A glutamate stands on a helix of ClpS, the bacterial ATP-dependent Clp protease adapter protein, placing a negative charge among largely hydrophobic neighbors. This patch was the target of a 122-residue nanobody. Nothing was measured at the bench, and every structure and outcome described here came from computational prediction.

Target sequence: MSEDDKSPRRIKPDRDGQTAVLDRPKLKRPPLYKVILLNDDYTTQEFVVLILRKFFQKNMEQSIELMRAVHNTGRGVAGVYPYDIAVTKVKQVENLAQQFEMPLRLTIEAE

Starting nanobody: QVQLQESGGGSVQPGGSLTLSCAASGYDIGPPVMGWFRQAPGKENEGVAAISTVFGTTTYADSVKGRFTISRDNAKDTVYLRMNSLKPEDTAIYYCASSVAGGRGRRNYNYWGQGTQVTVSS

Modelled complex:
Amino acid sequence: MSEDDKSPRRIKPDRDGQTAVLDRPKLKRPPLYKVILLNDDYTTQEFVVLILRKFFQKNMEQSIELMRAVHNTGRGVAGVYPYDIAVTKVKQVENLAQQFEMPLRLTIEAE
Amino acid sequence: QVQLQESGGGSVQPGGSLTLSCAASGYDIGPPVMGWFRQAPGKENEGVAAISTVFGTTTYADSVKGRFTISRDNAKDTVYLRMNSLKPEDTAIYYCASSVAGGRGRRNYNYWGQGTQVTVSS
């Protein structure tokens, strides 16, 4: 079976007055989730830059820009990932933050 | 595994100069702060100089301002401590240290080298 034919199936009918089957192409993509950094008064700027470079593939300039945005607005999007990857990144950052007694908080929101 | 390796220590006459180096390895991304500490005989460990590799800012102990300069090779995880106008009081074991959290105090530094001896005497 080719990848084109993998999950295009629908249960008909989807015309007026009848139950429509969930479109398989809508189920082909995993939902994506934003990983959100939350501002606080105690996490150091250097730590925020470190985690952005290490876990979210930001370069130095991108990391500084996002760190400042989090400071100015209270939050910022670190990246967008499938759910399991988003959870893994949050765990990695929170473990490192706990090790260094940084109160940095991250949340996950559906895109 | 994370390693810090000092070099450049030795003996020098008062008024002389030395440059210490510290190479960091084993990091996925280089540490955001690196610094130098020293411990003289009979004294407590003290911070000498630190550099934020993110922001380029430097700090110095008052006893070394104007005589010591910390710098970093932007292309590598190596920092230098250029020590000029050395005095017998500068005799100590000098330790390189790195911080993932930032800050200047000894407790903010997570990884430490084994130290290099600097001796200033006639």

Residues are numbered sequentially along each chain, without an antibody numbering scheme. The glutamate, Glu46, initially accepted a hydrogen bond from the binder's Ser52 and lay against its Pro32, Val33 and Phe55. The nanobody's CDR1 also reached the target's Leu50, Arg53 and Lys54, CDR2 covered Gln45, Val49, Met60, Ile64 and Met67, and CDR3 met Thr44 and Phe100. Each mutant carried one or two swaps and was compared with the reference, the best design up to that point.

Against the target, the V100W mutant was predicted to perform on par with the reference. The binder's Val100, in CDR3, had rested on the target's Phe100, and tryptophan kept that contact while extending to Leu50. The binder's Ser52 settled against the target's Glu46, but its Ile29 let go of Lys54. Gains and losses may have canceled, and valine stayed.

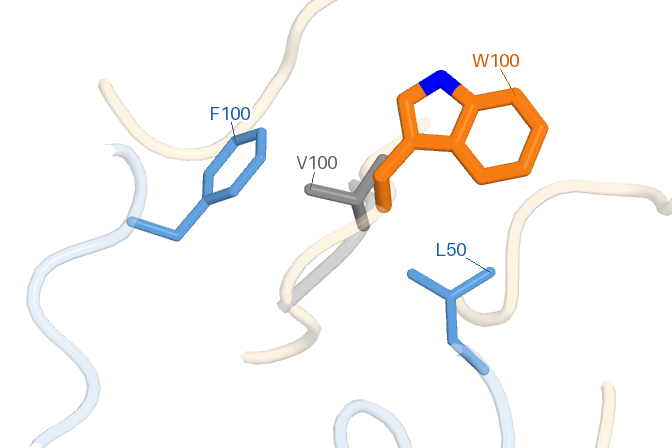
V100W is shown with the old side chain in gray, the new one in orange, and the target's Leu50 and Phe100 in blue. Dashes in these pictures mark polar contacts in a single prediction; the text counts only contacts that most of the models share.

Predicted affinity for the F55Y mutant went down. The binder's Phe55, in CDR2, had lain across the target's Gln45, Glu46 and Met67, whereas the tyrosine version could not be placed reliably. The only chemical difference was a hydroxyl, which may have been costly to accommodate on this partly nonpolar surface. Phenylalanine was retained.

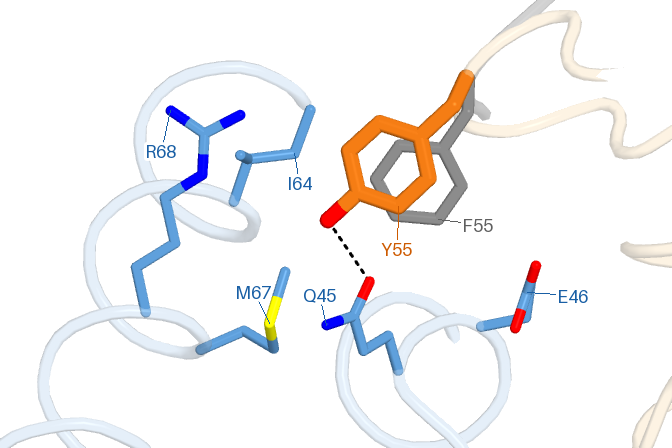
F55Y is shown with the target's Gln45, Glu46, Ile64, Met67 and Arg68.

D28S amounted to a setback in predicted binding. In CDR1, the binder's Asp28 had formed a salt bridge with the target's Lys54. Serine is shorter and uncharged, and the mutant had no dependable binding geometry. The charge pair probably helped to position the starting design, and the aspartate remained.

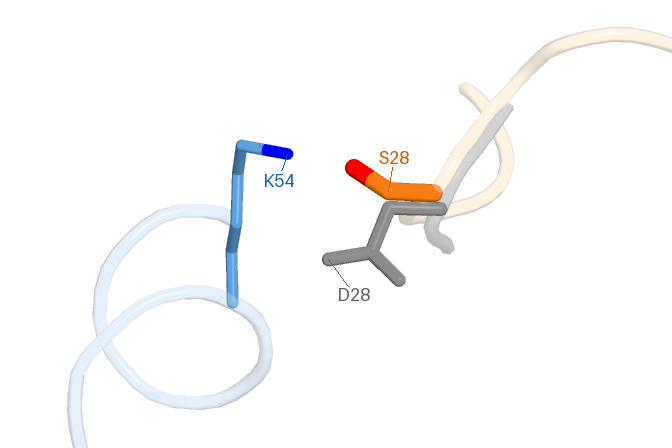
D28S, laid onto the earlier design's pose, is shown with the target's Lys54.

The modeled affinity conferred by G30S with S52L trailed that of the reference. The binder's Gly30, in CDR1, had made no lasting contact, while its Ser52 had donated a hydrogen bond to the target's Glu46. Leucine cannot supply that bond, a plausible reason why the pose became uncertain, although the two swaps were not separated. Neither was kept.

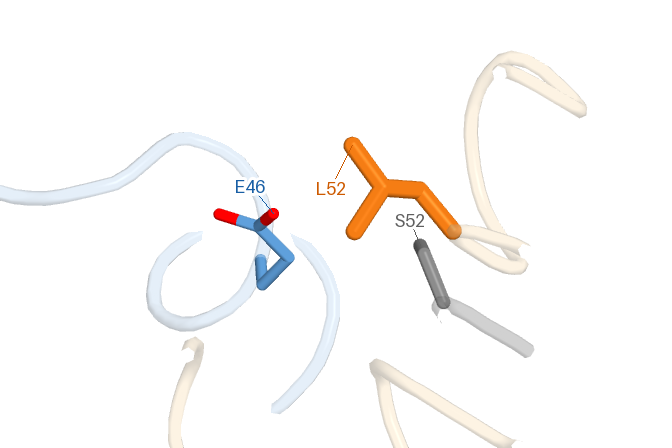
S52L is shown with the target's Glu46.

The effect of G30E was to improve predicted target engagement. Where glycine had offered no side chain, the binder's Glu30 merely grazed the target's Leu50, too little to explain the result. The larger changes lay elsewhere: the binder's Ile29 gained the target's Leu50, its Ala101 reached Met102, and its Arg104 formed a salt bridge with Glu46, although its Val54 left Met60. The benefit was probably indirect, perhaps arising from a less flexible CDR1. This mutant became the reference.

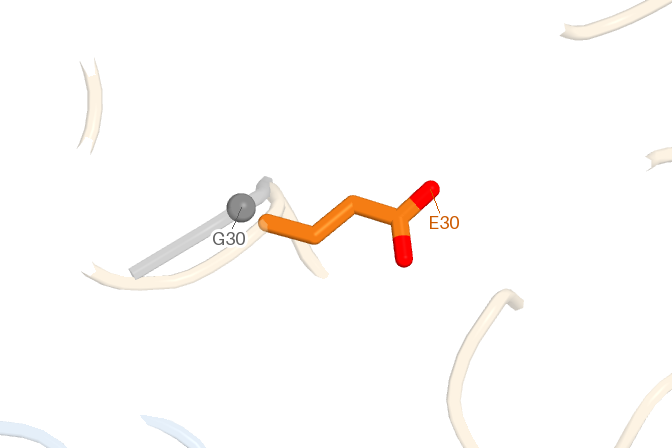
G30E is shown alone, with no target residue close enough to be drawn.

Once F55I was introduced, the nanobody became a weaker binder in the model. The ring of its Phe55 had by now spanned the target's Gln45, Glu46, Ile64 and Met67, but isoleucine held only Gln45. The binder's Pro32, Val54 and Ala101 also lost the target's Leu50, Ile64 and Met102, respectively. A short, branched side chain apparently could not replace a broad, flat one, and the swap was discarded.

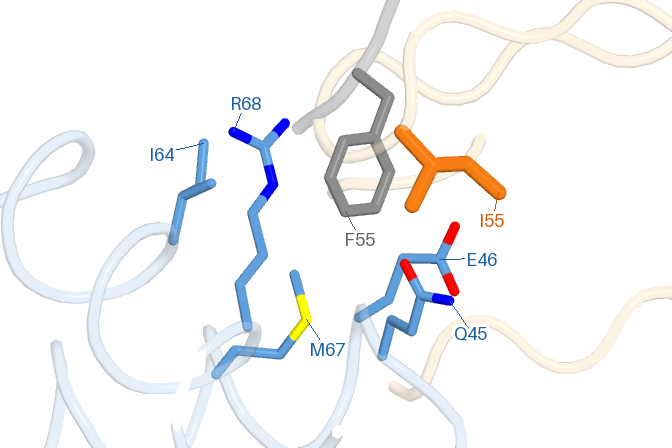
F55I is shown with the target's Gln45, Glu46, Ile64, Met67 and Arg68.

The mutant combining S52A and V54K was predicted to perform far worse than the reference, which stood. In CDR2, alanine removed the hydroxyl that had bonded to the target's Glu46. Lysine put a long, charged chain where valine had nestled against the target's Glu46, Val49 and Ile64. No trustworthy pose emerged, and either swap could have been responsible.

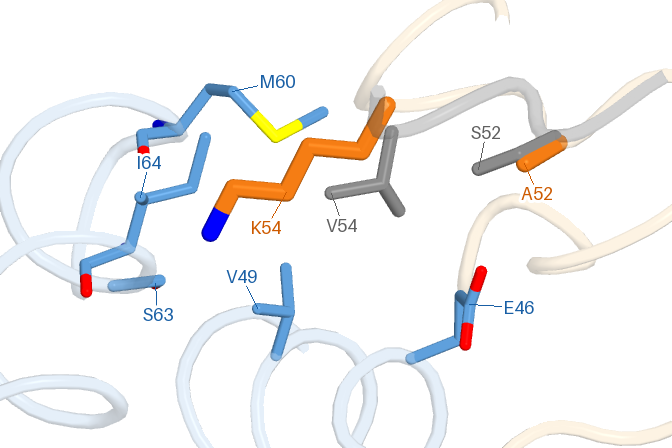
V54K and S52A, laid onto the earlier design's pose, are shown with the target's Glu46, Val49, Met60, Ser63 and Ile64.

Predicted affinity for the P32K mutant fell sharply. The binder's Pro32, in CDR1, had fitted against the target's Glu46 and Leu50, and with lysine the complex could not be modeled convincingly. A nearby acid might seem to invite a positive charge, but the space beside the leucine probably suited a more compact residue. The reference was unchanged.

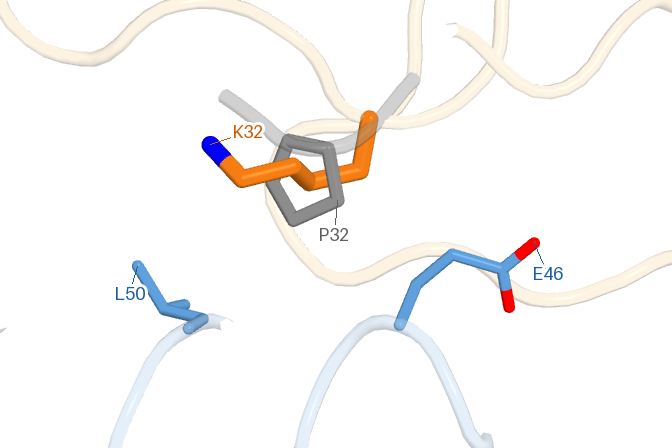
P32K is shown with the target's Glu46 and Leu50.

F55L together with N110L was a large setback in the prediction. Leucine replaced both the CDR2 ring that covered the target's Gln45, Glu46, Ile64 and Met67 and the CDR3 asparagine that leaned on its Phe100. The binder's placement became unreliable. Loss of the ring was a reasonable suspect after the isoleucine result, but N110L may have contributed, and both were dropped.

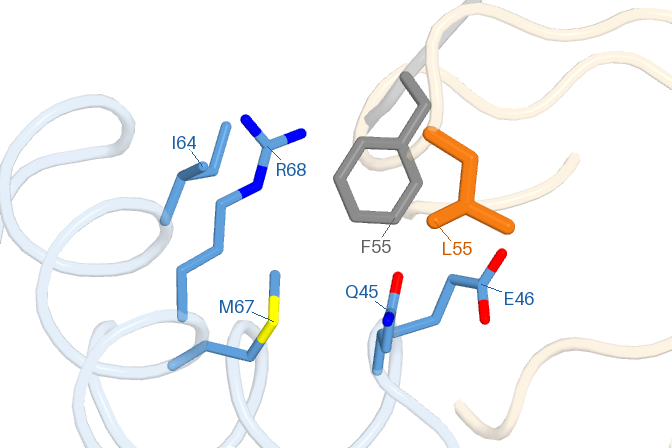
F55L is shown with the target's Gln45, Glu46, Ile64, Met67 and Arg68.

The predicted affinity conferred by P32T far exceeded that of the reference. Threonine touched the same target residues as proline, Glu46 and Leu50. Farther away, the binder's Ile29 gained the target's Leu96, and its Arg107 formed a salt bridge with the target's Glu101. Unlike lysine, threonine is compact, and it may have filled the same space while freeing the backbone from proline's constraint. The design carrying G30E and P32T became the reference.

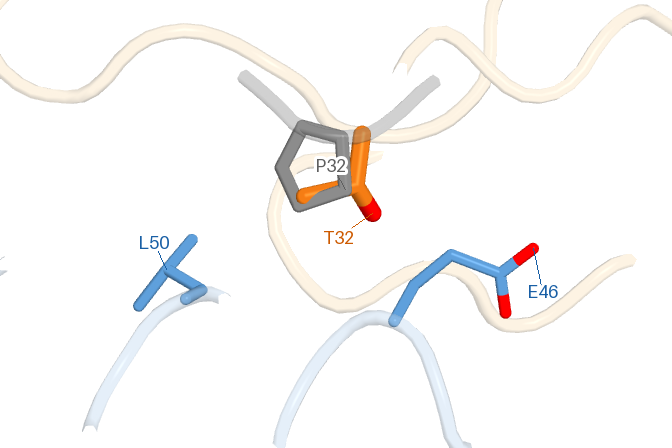
P32T is shown with the target's Glu46 and Leu50.

On this new background, F55Y greatly reduced modeled target engagement. Tyrosine preserved the ring's contacts with the target's Gln45, Glu46, Ile64 and Met67 and even added a hydrogen bond to Gln45, while the binder's Val54 slipped off Ile64. These changes hardly account for so large a drop, though the hydroxyl may have displaced the loop or been costly to strip of water. Phenylalanine stayed.

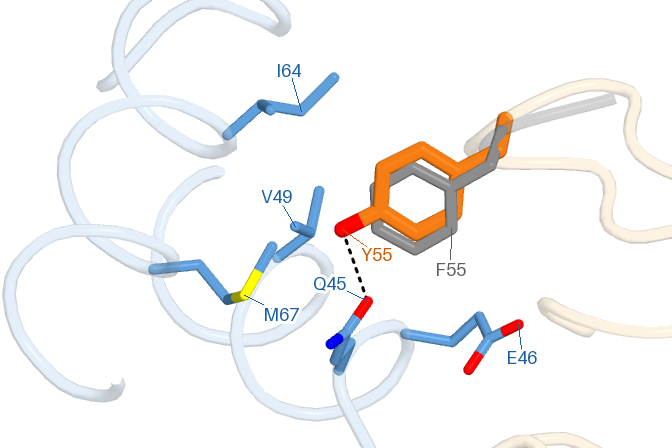
F55Y is shown with the target's Gln45, Glu46, Val49, Ile64 and Met67.

Once V54L and G102A were introduced, the nanobody was expected to be a much weaker binder. Its Val54 had sat against the target's Glu46, Val49 and Ile64, and its Gly102, in CDR3, had brushed Thr44 and Glu46. Each swap added just one carbon, yet the model found no credible arrangement. At least one position may have had little room to spare, and the pair was rejected.

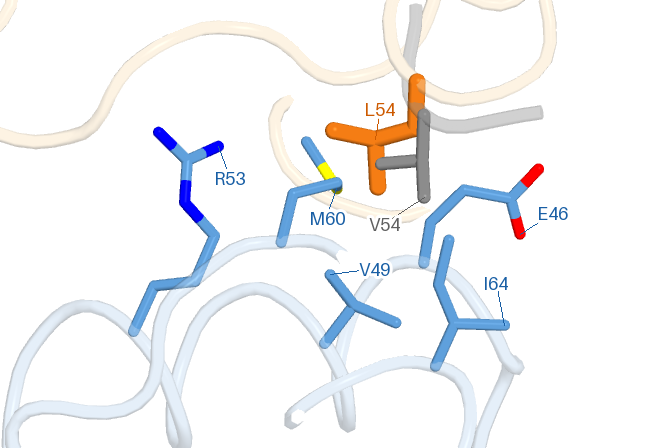
V54L is shown with the target's Glu46, Val49, Arg53, Met60 and Ile64.

Against the target, the R104G mutant was predicted to perform far worse than the reference. The binder's Arg104, in CDR3, had paired with the target's Glu46, and glycine made no persistent contact in its place. This single swap suggested that the salt bridge mattered greatly, although glycine may also have loosened the loop. Arginine was retained.

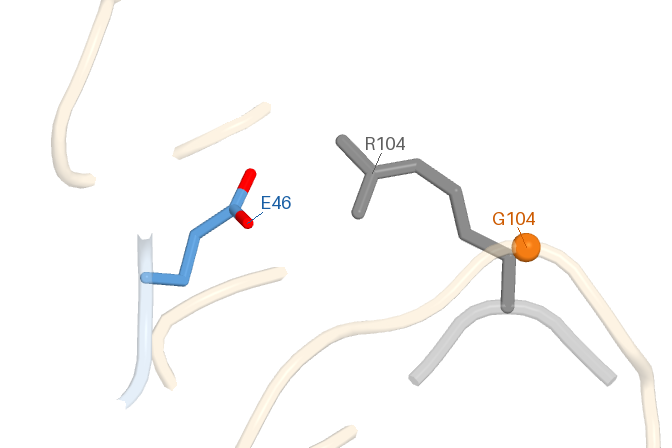
R104G is shown with the target's Glu46.

Predicted affinity for the mutant bearing A101V and G102Y dropped steeply. The binder's Ala101 had made a backbone hydrogen bond to the target's Thr44 and tucked its methyl group against Phe47, Phe100 and Met102. The binder's adjacent Gly102 had skimmed the target's Thr44 and Glu46. Enlarging both left the pose unresolved, perhaps through crowding at one or both positions, and neither swap was carried forward.

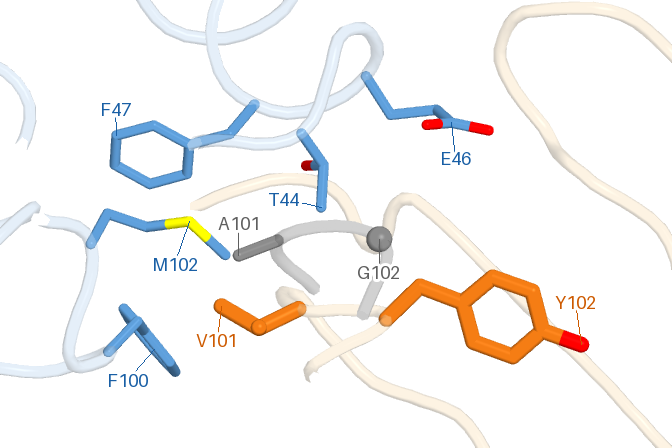
A101V and G102Y are shown with the target's Thr44, Glu46, Phe47, Phe100 and Met102.

I29V was a neutral change in predicted binding. The binder's Ile29, in CDR1, had touched the target's Leu50, Lys54 and Leu96, while the shorter valine reached only Leu50. The outer contacts therefore seemed dispensable so long as a nonpolar group remained against that leucine. With nothing gained, the reference kept isoleucine.

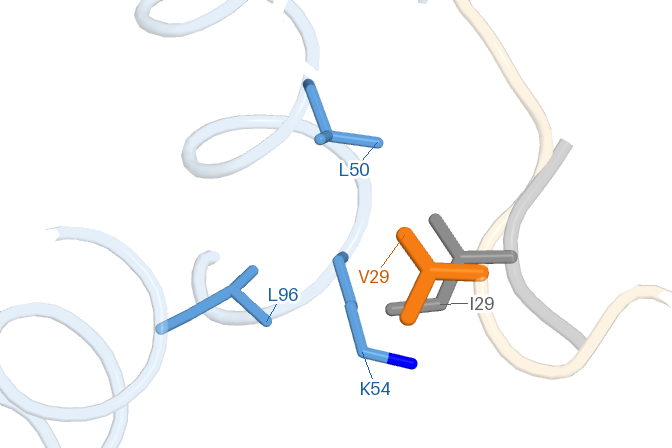
I29V is shown with the target's Leu50, Lys54 and Leu96.

The computed affinity conferred by F55M trailed far behind that of the reference. Methionine held the target's Met67 but gave up the ring's contacts with Gln45, Glu46 and Ile64. In CDR1, Ile29 lost the target's Lys54 and Leu96, and Thr32 lost Leu50. Hydrophobicity alone appeared insufficient here, since the flexible chain did not reproduce the ring's coverage. The swap was set aside.

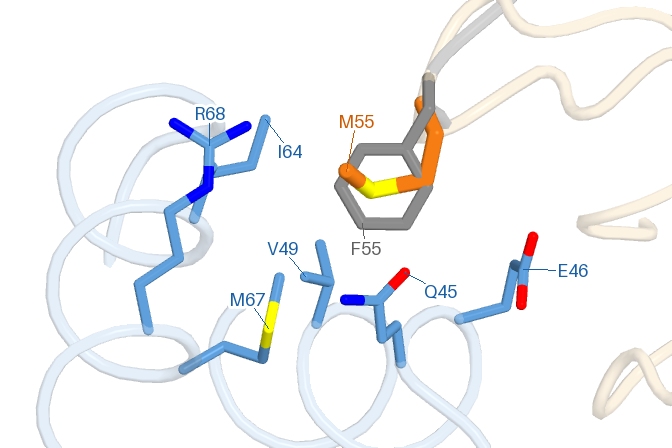
F55M is shown with the target's Gln45, Glu46, Val49, Ile64, Met67 and Arg68.

The joint effect of V100I and G105R was better predicted target engagement. In CDR3, isoleucine rested on the target's Phe100 just as valine had, and Arg105 had no stable partner, like the glycine before it. The contacts did not explain the gain, and neither swap could be credited alone. Both entered the new reference.

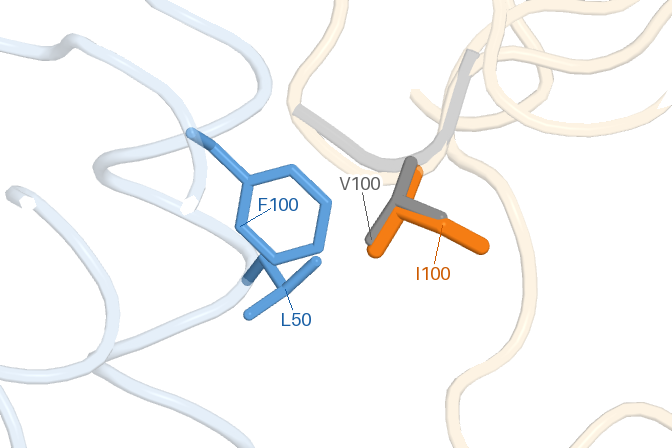
V100I is shown with the target's Leu50 and Phe100.

Once A101G was introduced, the nanobody became a weaker binder by prediction. Glycine preserved the backbone hydrogen bond to the target's Thr44 but lost alanine's contacts with Phe47 and Phe100. A single methyl group thus seemed to do useful work between these aromatic rings, and alanine remained.

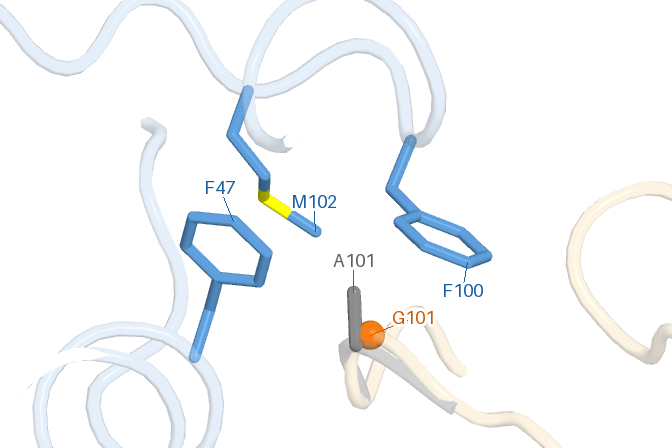
A101G is shown with the target's Phe47, Phe100 and Met102.

The I29T mutant was predicted to perform worse than the reference and was not kept. Like valine earlier, threonine retained the target's Leu50 and lost Lys54 and Leu96. The two are similar in shape, so the different outcomes pointed to polarity, with a hydroxyl poorly suited to a place beside leucine. They were, however, tested on different references.

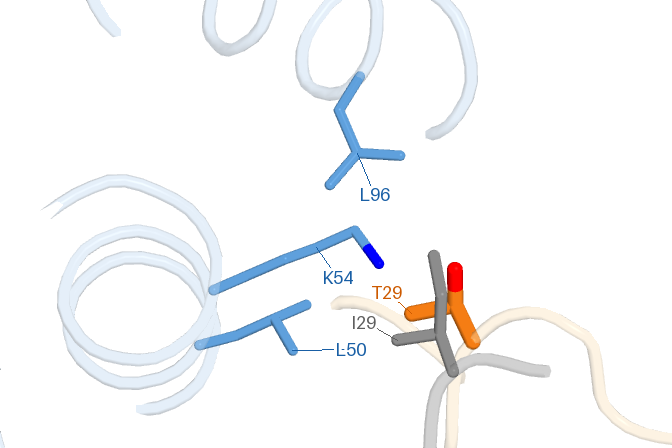
I29T is shown with the target's Leu50, Lys54 and Leu96.

The best design overall carried G30E, P32T, V100I and G105R. It was predicted to bind far better than the starting nanobody, and its interface was modeled with confidence.

Final nanobody: QVQLQESGGGSVQPGGSLTLSCAASGYDIEPTVMGWFRQAPGKENEGVAAISTVFGTTTYADSVKGRFTISRDNAKDTVYLRMNSLKPEDTAIYYCASSIAGGRRRRNYNYWGQGTQVTVSS

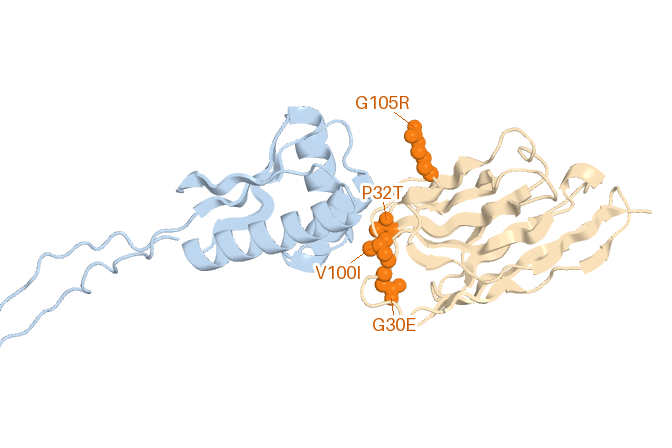
The whole final complex is shown with the target in pale blue, the binder in pale orange, and the side chains that differ from the start as orange spheres.

The predictions favored a binder that surrounded the target's Glu46, offering a salt bridge from Arg104, a hydrogen bond from Ser52, and close contact from Thr32, Val33, Val54 and Phe55. Across the target's Gln45, Ile64 and Met67, they preferred a plain phenyl ring at binder position 55 to tyrosine, isoleucine or methionine. Beside the target's Leu50, they favored a nonpolar side chain at binder position 29 and threonine at 32, with Glu30 apparently helping indirectly.

Around the target's Phe100, the favored arrangement was the binder's Ile100, Ala101 and Asn110, with the alanine also meeting Phe47 and bonding to Thr44 through its backbone. The binder's Arg107 added a charge pair with the target's Glu101. Its Asp28 seemed useful early, although that salt bridge was not among the final contacts.

The predictions argued against lysine at binder position 32, a hydroxyl at 29 or 55, and trimming 101 or 104 to glycine. On the weaker evidence of paired swaps, they also discouraged removing the hydroxyl at 52 or adding bulk at 54, 101 and 102.